# Substitutions in a minibinder against Cellvibrio trypsin

The target is a protein annotated as trypsin, from an unclassified Cellvibrio, possibly a single domain of it.

Target sequence: MGISTRCYWLAFAMLAGFIGWIIYQADTGEKIRLFLLVESFPLGDKLGHLWLYGALAFLLNLSLKLRKYHFHYLSIYRGSLFVLVFAIAEELSQQFFVTRTLDAGDLIADAIGIAIAEFLLRRKPAQE

Starting minibinder: PLLFPFYLFLEVLADVHPEAAEGIVDPTLNFLERIVERAGGDPEALEFIRFMRRDIRRRLEAQ

Folding the sequences together gives this model.
């Protein structure tokens, strides 16, 4: 593992920990001040989903050295797939908590963020 | 303390994809600043956001 890869894993771990803390607070039914503040902005919840999951996918893909899975007629970065599966699982888990609601808009925002990360990584200059 | 993951990501973004960073850094920091202001306007948090903006812009300009 090179020094740059260690930096990517550190950044990923910090962001993943932050997201995990947010999810834990939401799942336990506590309305933390952060949720209320973000939701007070128009589309703030959706922008938060887009930004956080997009950033997570971006960092995970860099940490995995841009490795991909290849399916017959398409390919996807491994990090993007893992983050997408996590986002779907997290969204579906919300229906088990009375304090949270299932929202397809949240999942759409997550997917858009991941897609942006995928696009940027495919378009970045050749990296040595 | 809760701003640090954002700082790390923006640093990585600026290093890896500077053209995208030029379009993402300011909106991200503006949104974080608005959140901090609504949370009570902690001057240390706002100063850290100003530091992040200055540091990231300097990195982008050096490229």
């Amino acid at each position: 593992m090179g020094i740059s890869t260690r930096c990517y894993w550190l950044a990923f771990a910090m962001l993943a920990g932050f997201i995990g803390w947010i999810i834990y607070q939401a799942d336990t039914g506590e309305k933390i001040r952060l949720f209320l503040l973000v939701e007070s902005f128009p589309l703030g919840d959706k922008l938060g989903h887009l930004w956080l999951y997009g950033a997570l996918a971006f960092l995970l893909n860099l940490s995995l050295k841009l490795r991909k899975y290849h399916f017959h007629y398409l390919s996807i970065y491994r990090g993007s797939l893992f983050v997408l599966v996590f986002a779907i699982a997290e969204e579906l888990s919300q229906q088990f908590f009375v304090t949270r609601t299932l929202d397809a808009g949240d999942l759409i925002a997550d997917a858009i963020g991941i897609a942006i990360a995928e696009f940027l990584l495919r378009r970045k200059p050749a990296q040595e | 303390p809760l701003l640090f993951p954002f700082y790390l990501f923006l640093e990585v973004l600026a290093d890896v994809h500077p053209e995208a960073a030029e379009g993402i850094v300011d909106p991200t920091l503006n949104f974080l600043e608005r959140i901090v202001e609504r949370a009570g306007g902690d001057p240390e948090a706002l100063e850290f956001i100003r530091f992040m903006r200055r540091d990231i812009r300097r990195r982008l300009e050096a490229q």

All structures and binding outcomes here come from computation, and none has been measured.

## Step 1: L8->V + L10->E

L8->V + L10->E is predicted to destabilize the complex. In the binder's first helix, L8 rests against target A11 and M14, while L10 grazes target W51. The variant cannot be placed reliably, but a new charge near that aromatic ring may be costly. The starting design remains the template.

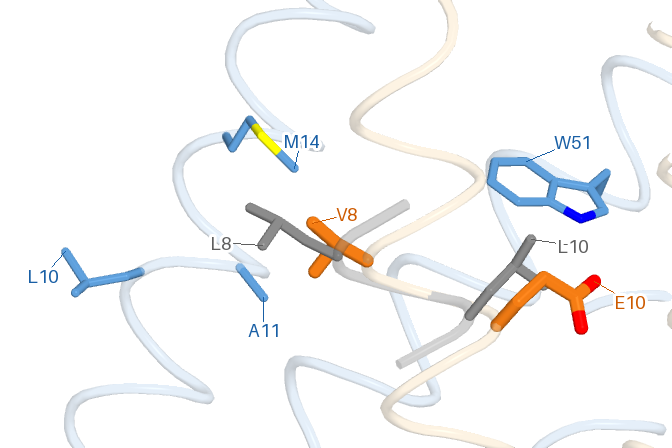
L8->V + L10->E near target A11, M14 and W51, with old side chains gray, new ones orange and target residues blue. Each close-up shows one of several predicted models, with close polar atoms joined by dashes; a bond that most other predictions lack is treated as absent in the text.

## Step 2: L13->W + R38->Q

With L13->W + R38->Q, predicted affinity decreases. Binder L13 touches target F58, and R38, in the second helix, hydrogen-bonds to target S40 and leans on F41. Tryptophan may be too bulky or glutamine too short, though no dependable pose emerges to tell. The template stays.

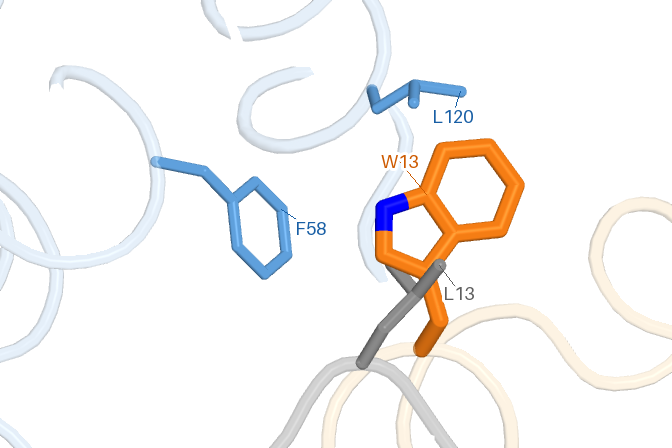
L13->W beside target F58 and L120.

## Step 3: F6->Y + R34->F

The predicted effect of F6->Y + R34->F is negative, and neither is kept. Binder F6 sits against target F18, W51 and L52, a nonpolar patch that may not welcome a hydroxyl. Binder R34 lies along target F41. The variant's placement is uncertain, leaving the cause open.

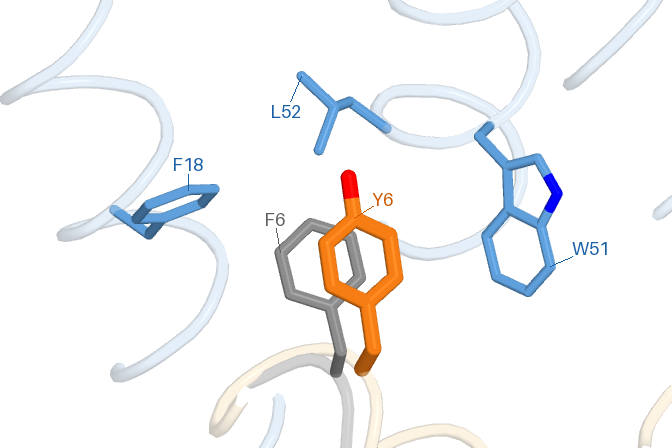
F6->Y with target F18, W51 and L52.

## Step 4: L2->P

L2->P is predicted to stabilize the complex greatly and becomes the template. Both side chains touch target F18 from the binder's opening loop. Elsewhere, binder H17 gains target P125 and I35 gains V38, while binder P5 loses target F18 and F6 loses L52. These exchanges hardly explain so large a gain. Proline may help by stiffening the backbone ahead of the first helix.

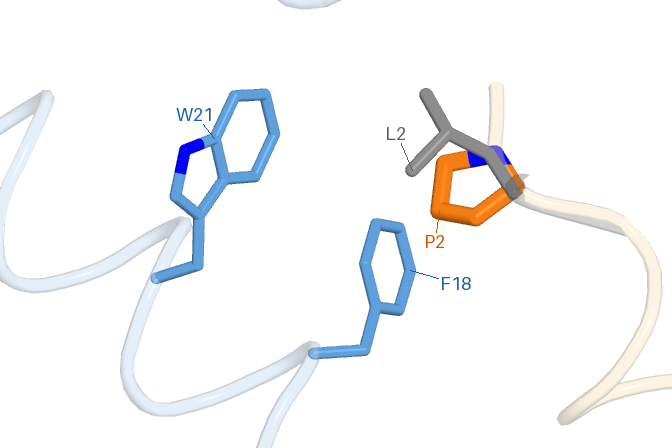
L2->P near target F18 and W21.

## Step 5: L8->A + A39->Q

With L8->A + A39->Q, the modelled interface improves, and both join the template. Binder A8 keeps target A11 but gives up M14. Binder Q39 reaches target L37, replacing alanine's backbone hydrogen bond to target R33, and binder I35 leaves target V38 and F41. A smaller residue at 8 may let the first helix settle, though neither substitution is isolated.

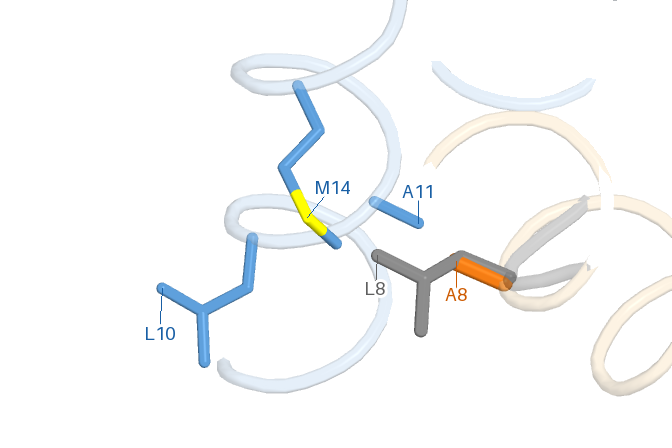
L8->A beside target L10, A11 and M14.

## Step 6: R38->H

R38->H leaves predicted affinity essentially unchanged and is not adopted. Binder R38 now touches target L37 and F41, and histidine retains only L37. Binder F31 gains target V38 and I35 gains L34, but binder Q39 loses target L37 and H17 loses its hydrogen bond to the backbone of target L120. Gains and losses appear to cancel.

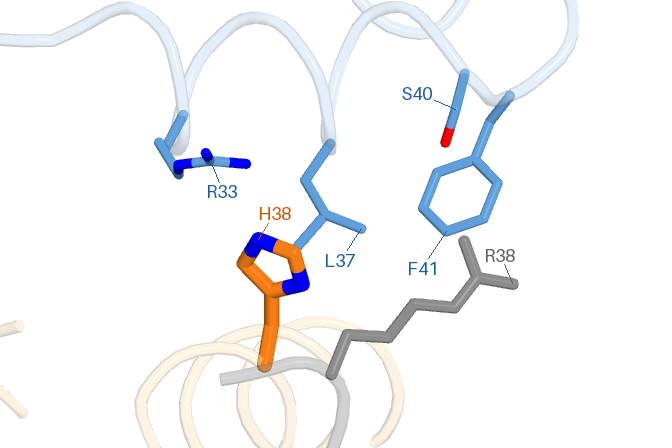
R38->H among target R33, L37, S40 and F41.

## Step 7: F6->L + Q39->E

F6->L + Q39->E makes the modelled interface deteriorate sharply, so the template stands. Binder E39 keeps target L37 and forms a salt bridge with R33, while binder L6 holds target W51 but loses F18. Plausibly, an exposed charge pair cannot repay the loss of a broad ring spanning two aromatic residues.

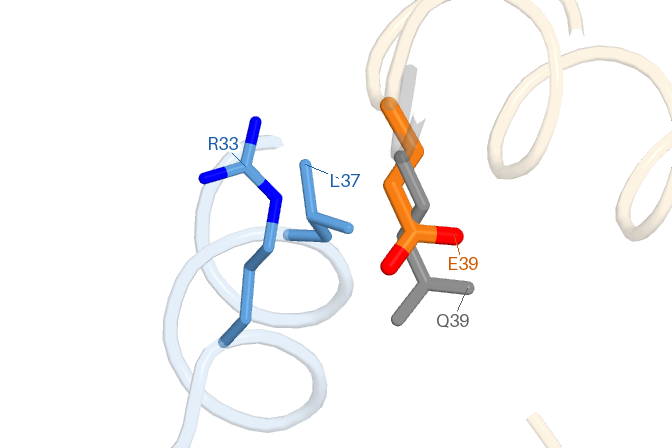
Q39->E next to target R33 and L37.

## Step 8: F31->D

F31->D is predicted to destabilize the complex severely and is discarded. Binder F31, in the second helix, lies against target F41, and the variant has no trustworthy pose. This lone substitution suggests that the site needs nonpolar bulk: aspartate is short, and its charge is expensive to withdraw from water.

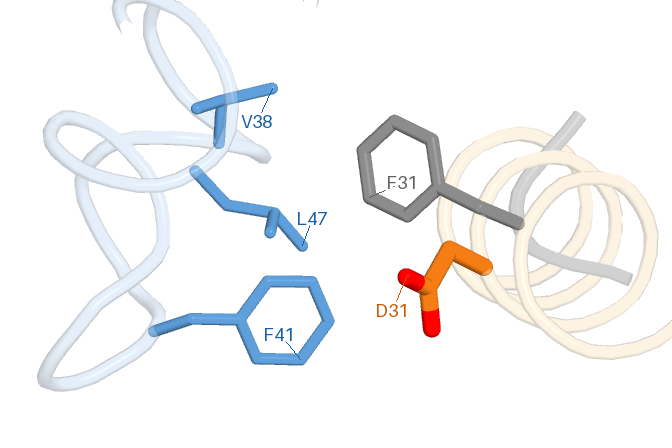
F31->D near target V38, F41 and L47.

## Step 9: F9->A + T28->L + R38->K

Predicted affinity decreases steeply with F9->A + T28->L + R38->K, which is dropped. Binder F9 nestles among target W51, A55, F58 and L59, T28 hydrogen-bonds to target W51, and R38 touches target L37 and F41. No clear binding mode results. Lysine keeps the charge, so the missing ring and hydroxyl are likelier causes.

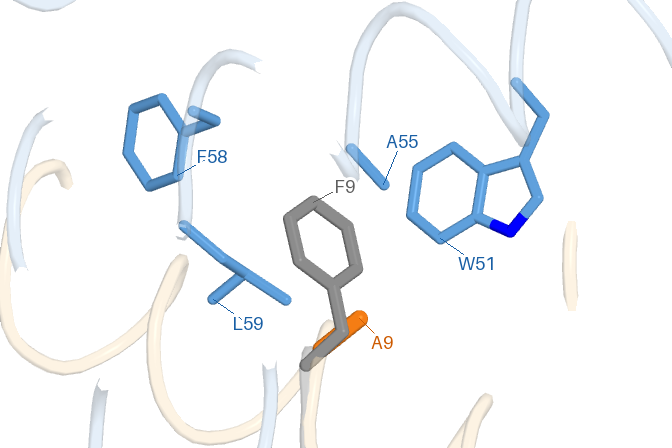
F9->A facing target W51, A55, F58 and L59.

## Step 10: Q39->S

The predicted effect of Q39->S is neutral, and the template keeps glutamine. Binder Q39 lies against target L37, whereas serine only brushes R33 and L37. That contact therefore seems to contribute little, hinting that A8 mattered more in step 5.

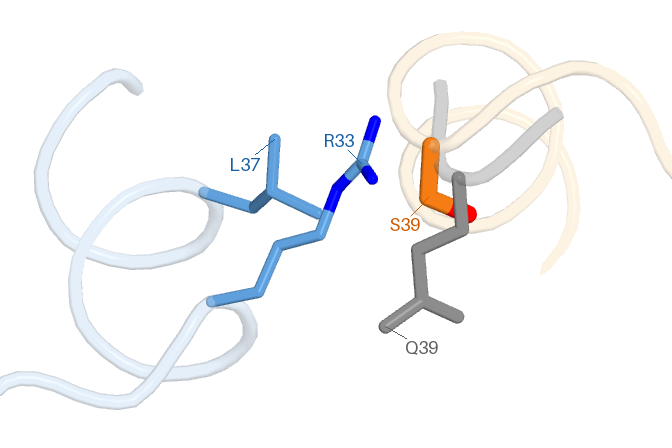
Q39->S beside target R33 and L37.

## Step 11: D15->E + I35->L + R38->H

With D15->E + I35->L + R38->H, predicted affinity increases, giving a new template. Binder L35 meets target R33, L34 and L37, where isoleucine met only L37. Binder H38 keeps target L37 and trades F41 for a backbone hydrogen bond to R33. Binder F31 spreads onto target L34, L37 and V38, although binder Q39 loses L37.

Binder D15 only skims target Y8, and E15 makes no lasting contact. Since R38->H alone was neutral, leucine's shape may be what seats the second helix better, but it is not tested separately.

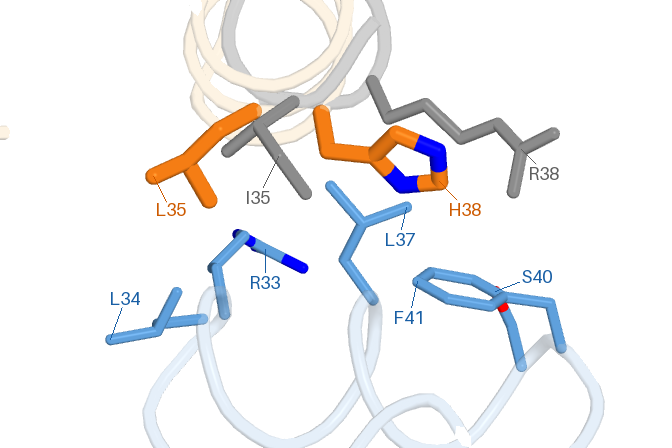
I35->L + R38->H with target R33, L34, L37, S40 and F41.

## Step 12: P2->M + H17->F + T28->I

P2->M + H17->F + T28->I has a strongly negative predicted effect, and the template is retained. It removes the binder's proline by target F18, enlarges the loop residue touching target L120, and deletes the hydroxyl bonded to target W51. The pose becomes unreliable, and any of these could be responsible.

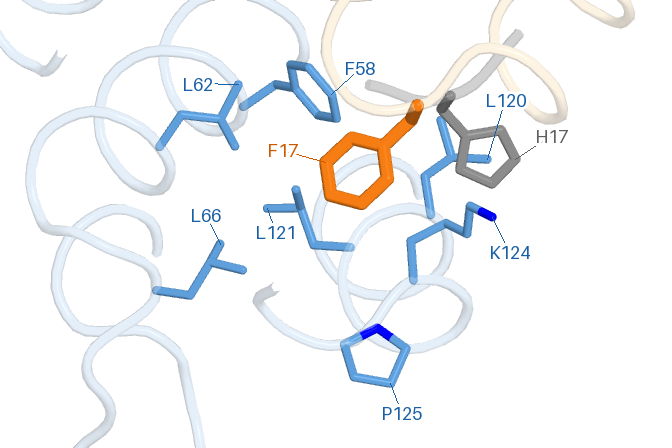
H17->F near target F58, L62, L120 and L121.

## Step 13: F4->L + P5->Q + A8->S

The modelled interface deteriorates markedly with F4->L + P5->Q + A8->S, which is set aside. Binder F4 scarcely reaches target M14, but P5 fits against target M14, L15 and F18, and A8 against A11. No firm placement emerges, perhaps because glutamine and serine bring polar groups to a hydrophobic surface.

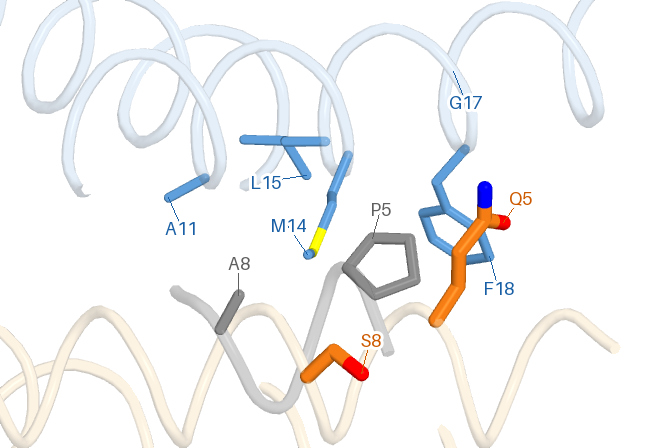
P5->Q + A8->S by target A11, M14, L15 and F18.

## Step 14: L13->N + V16->A + E19->G

L13->N + V16->A + E19->G is predicted to destabilize the complex heavily and is not kept. Binder L13 covers target F58, V16 touches target Y8, F58 and L62, and E19 has no persistent partner. The variant's pose is doubtful. Asparagine and alanine probably thin the hydrophobic contact, and glycine may loosen the second helix.

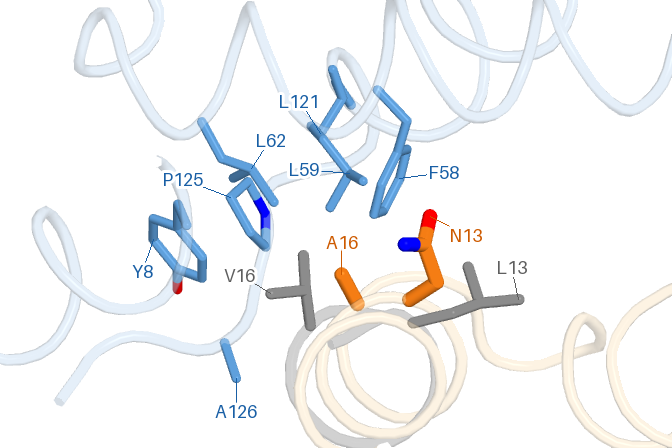
L13->N + V16->A near target Y8, F58 and L62, with the variant laid onto the earlier design's pose.

## Step 15: P5->R + L13->E

With P5->R + L13->E, predicted affinity decreases drastically, and the template holds. Binder P5 faces target M14, L15 and F18, and L13 faces target F58. Although the variant cannot be positioned with confidence, both new charges would likely meet nonpolar surfaces with nothing to balance them.

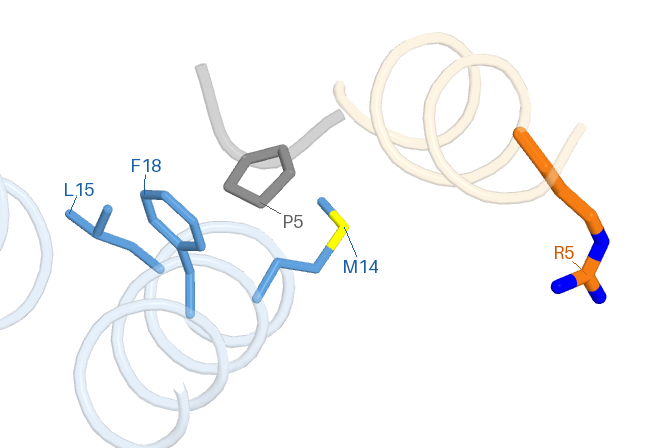
P5->R near target M14, L15 and F18, with the variant laid onto the earlier design's pose.

## Step 16: F6->T + F9->L + H38->Y

The predicted effect of F6->T + F9->L + H38->Y is very negative, so none carries forward. The binder loses the rings that meet target F18, W51 and F58, while tyrosine enlarges the residue beside target R33 and L37. No convincing pose remains. As in steps 7 and 9, smaller replacements for phenylalanine may leave gaps.

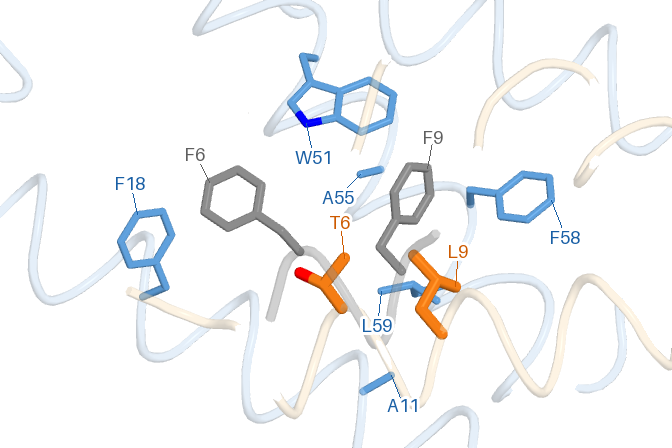
F6->T + F9->L among target F18, W51, A55, F58 and L59.

## Step 17: E15->D + H38->R + Q39->A

E15->D + H38->R + Q39->A is predicted to destabilize the complex and is passed over. Neither acid at binder position 15 engages the target steadily. Binder R38 hydrogen-bonds to target S40 and touches F41, and A39 takes over the backbone hydrogen bond to target R33. Binder L35 gains target V38 and F41, and F4 gains M14. However, binder F31 loses target L34, L37 and V38, which may outweigh those gains.

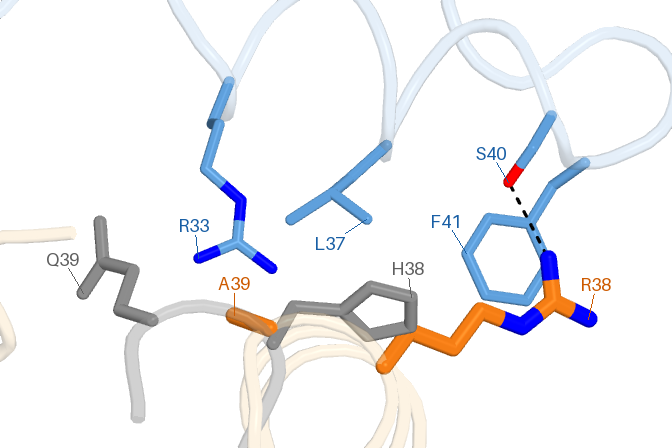
H38->R + Q39->A with target R33, L37, S40 and F41.

## Step 18: A8->Q + T28->S + L35->F

With A8->Q + T28->S + L35->F, the modelled interface deteriorates greatly, and the template is unchanged. Binder Q8 still touches target A11, and S28 keeps the hydrogen bond to target W51 but not threonine's nonpolar contact. Binder F35 holds target L34 and L37 but loses R33. Binder F4 gains target M14, while P2 loses F18 and F31 loses L34 and L37. The larger side chains may displace both helices.

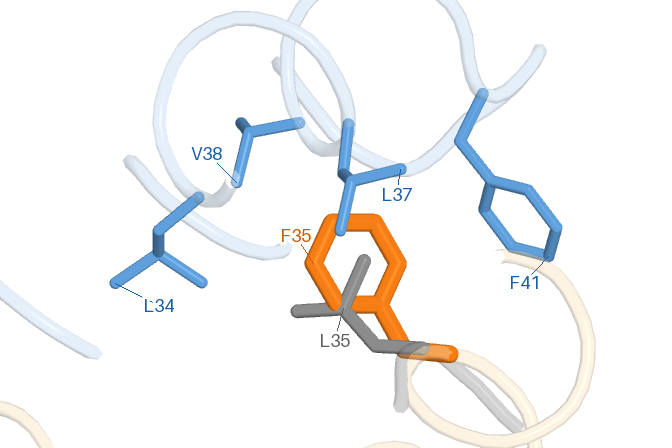
L35->F near target L34, L37, V38 and F41, with the old binder laid onto the new pose.

## The resulting design

The best design, from step 11, carries L2->P + L8->A + D15->E + I35->L + R38->H + A39->Q. Its interface is confidently modelled, and its predicted affinity is far above that of the start.

Final sequence: PPLFPFYAFLEVLAEVHPEAAEGIVDPTLNFLERLVEHQGGDPEALEFIRFMRRDIRRRLEAQ

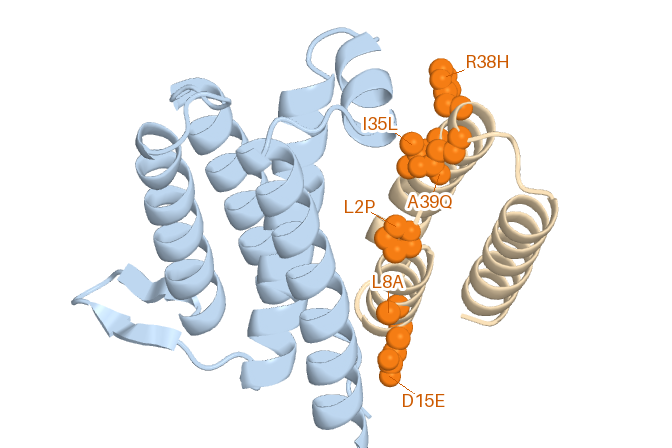
The whole final complex, target pale blue and binder pale orange, with side chains that differ from the start as orange spheres.

## What this target wants

The predictions favor a mostly hydrophobic binding face. At the binder's start, they favor P2 by target F18, P5 against target M14, L15 and F18, and a small A8 opposite target A11. Further along, they favor aromatic F6 and F9 around target W51, and aliphatic L13 and V16 at target F58. Binder H17 and A20 border target L120.

On the second helix, the models favor T28 for its hydroxyl and nonpolar contact with target W51, F31 across target L34, L37, V38 and F41, and L35 beside target L34 and L37. Binder position 38 accepts histidine or arginine, depending on its neighbors, and 39 accepts glutamine or serine.

The predictions argue against charged or polar residues at binder positions 5, 13 and 31, shrinking F6 or F9, and added bulk at 13 or 35. A new salt bridge or hydrogen bond does not appear to make up for lost aromatic contact. Only positions 2, 31, 38 and 39 are tested alone, so the other preferences are more tentative.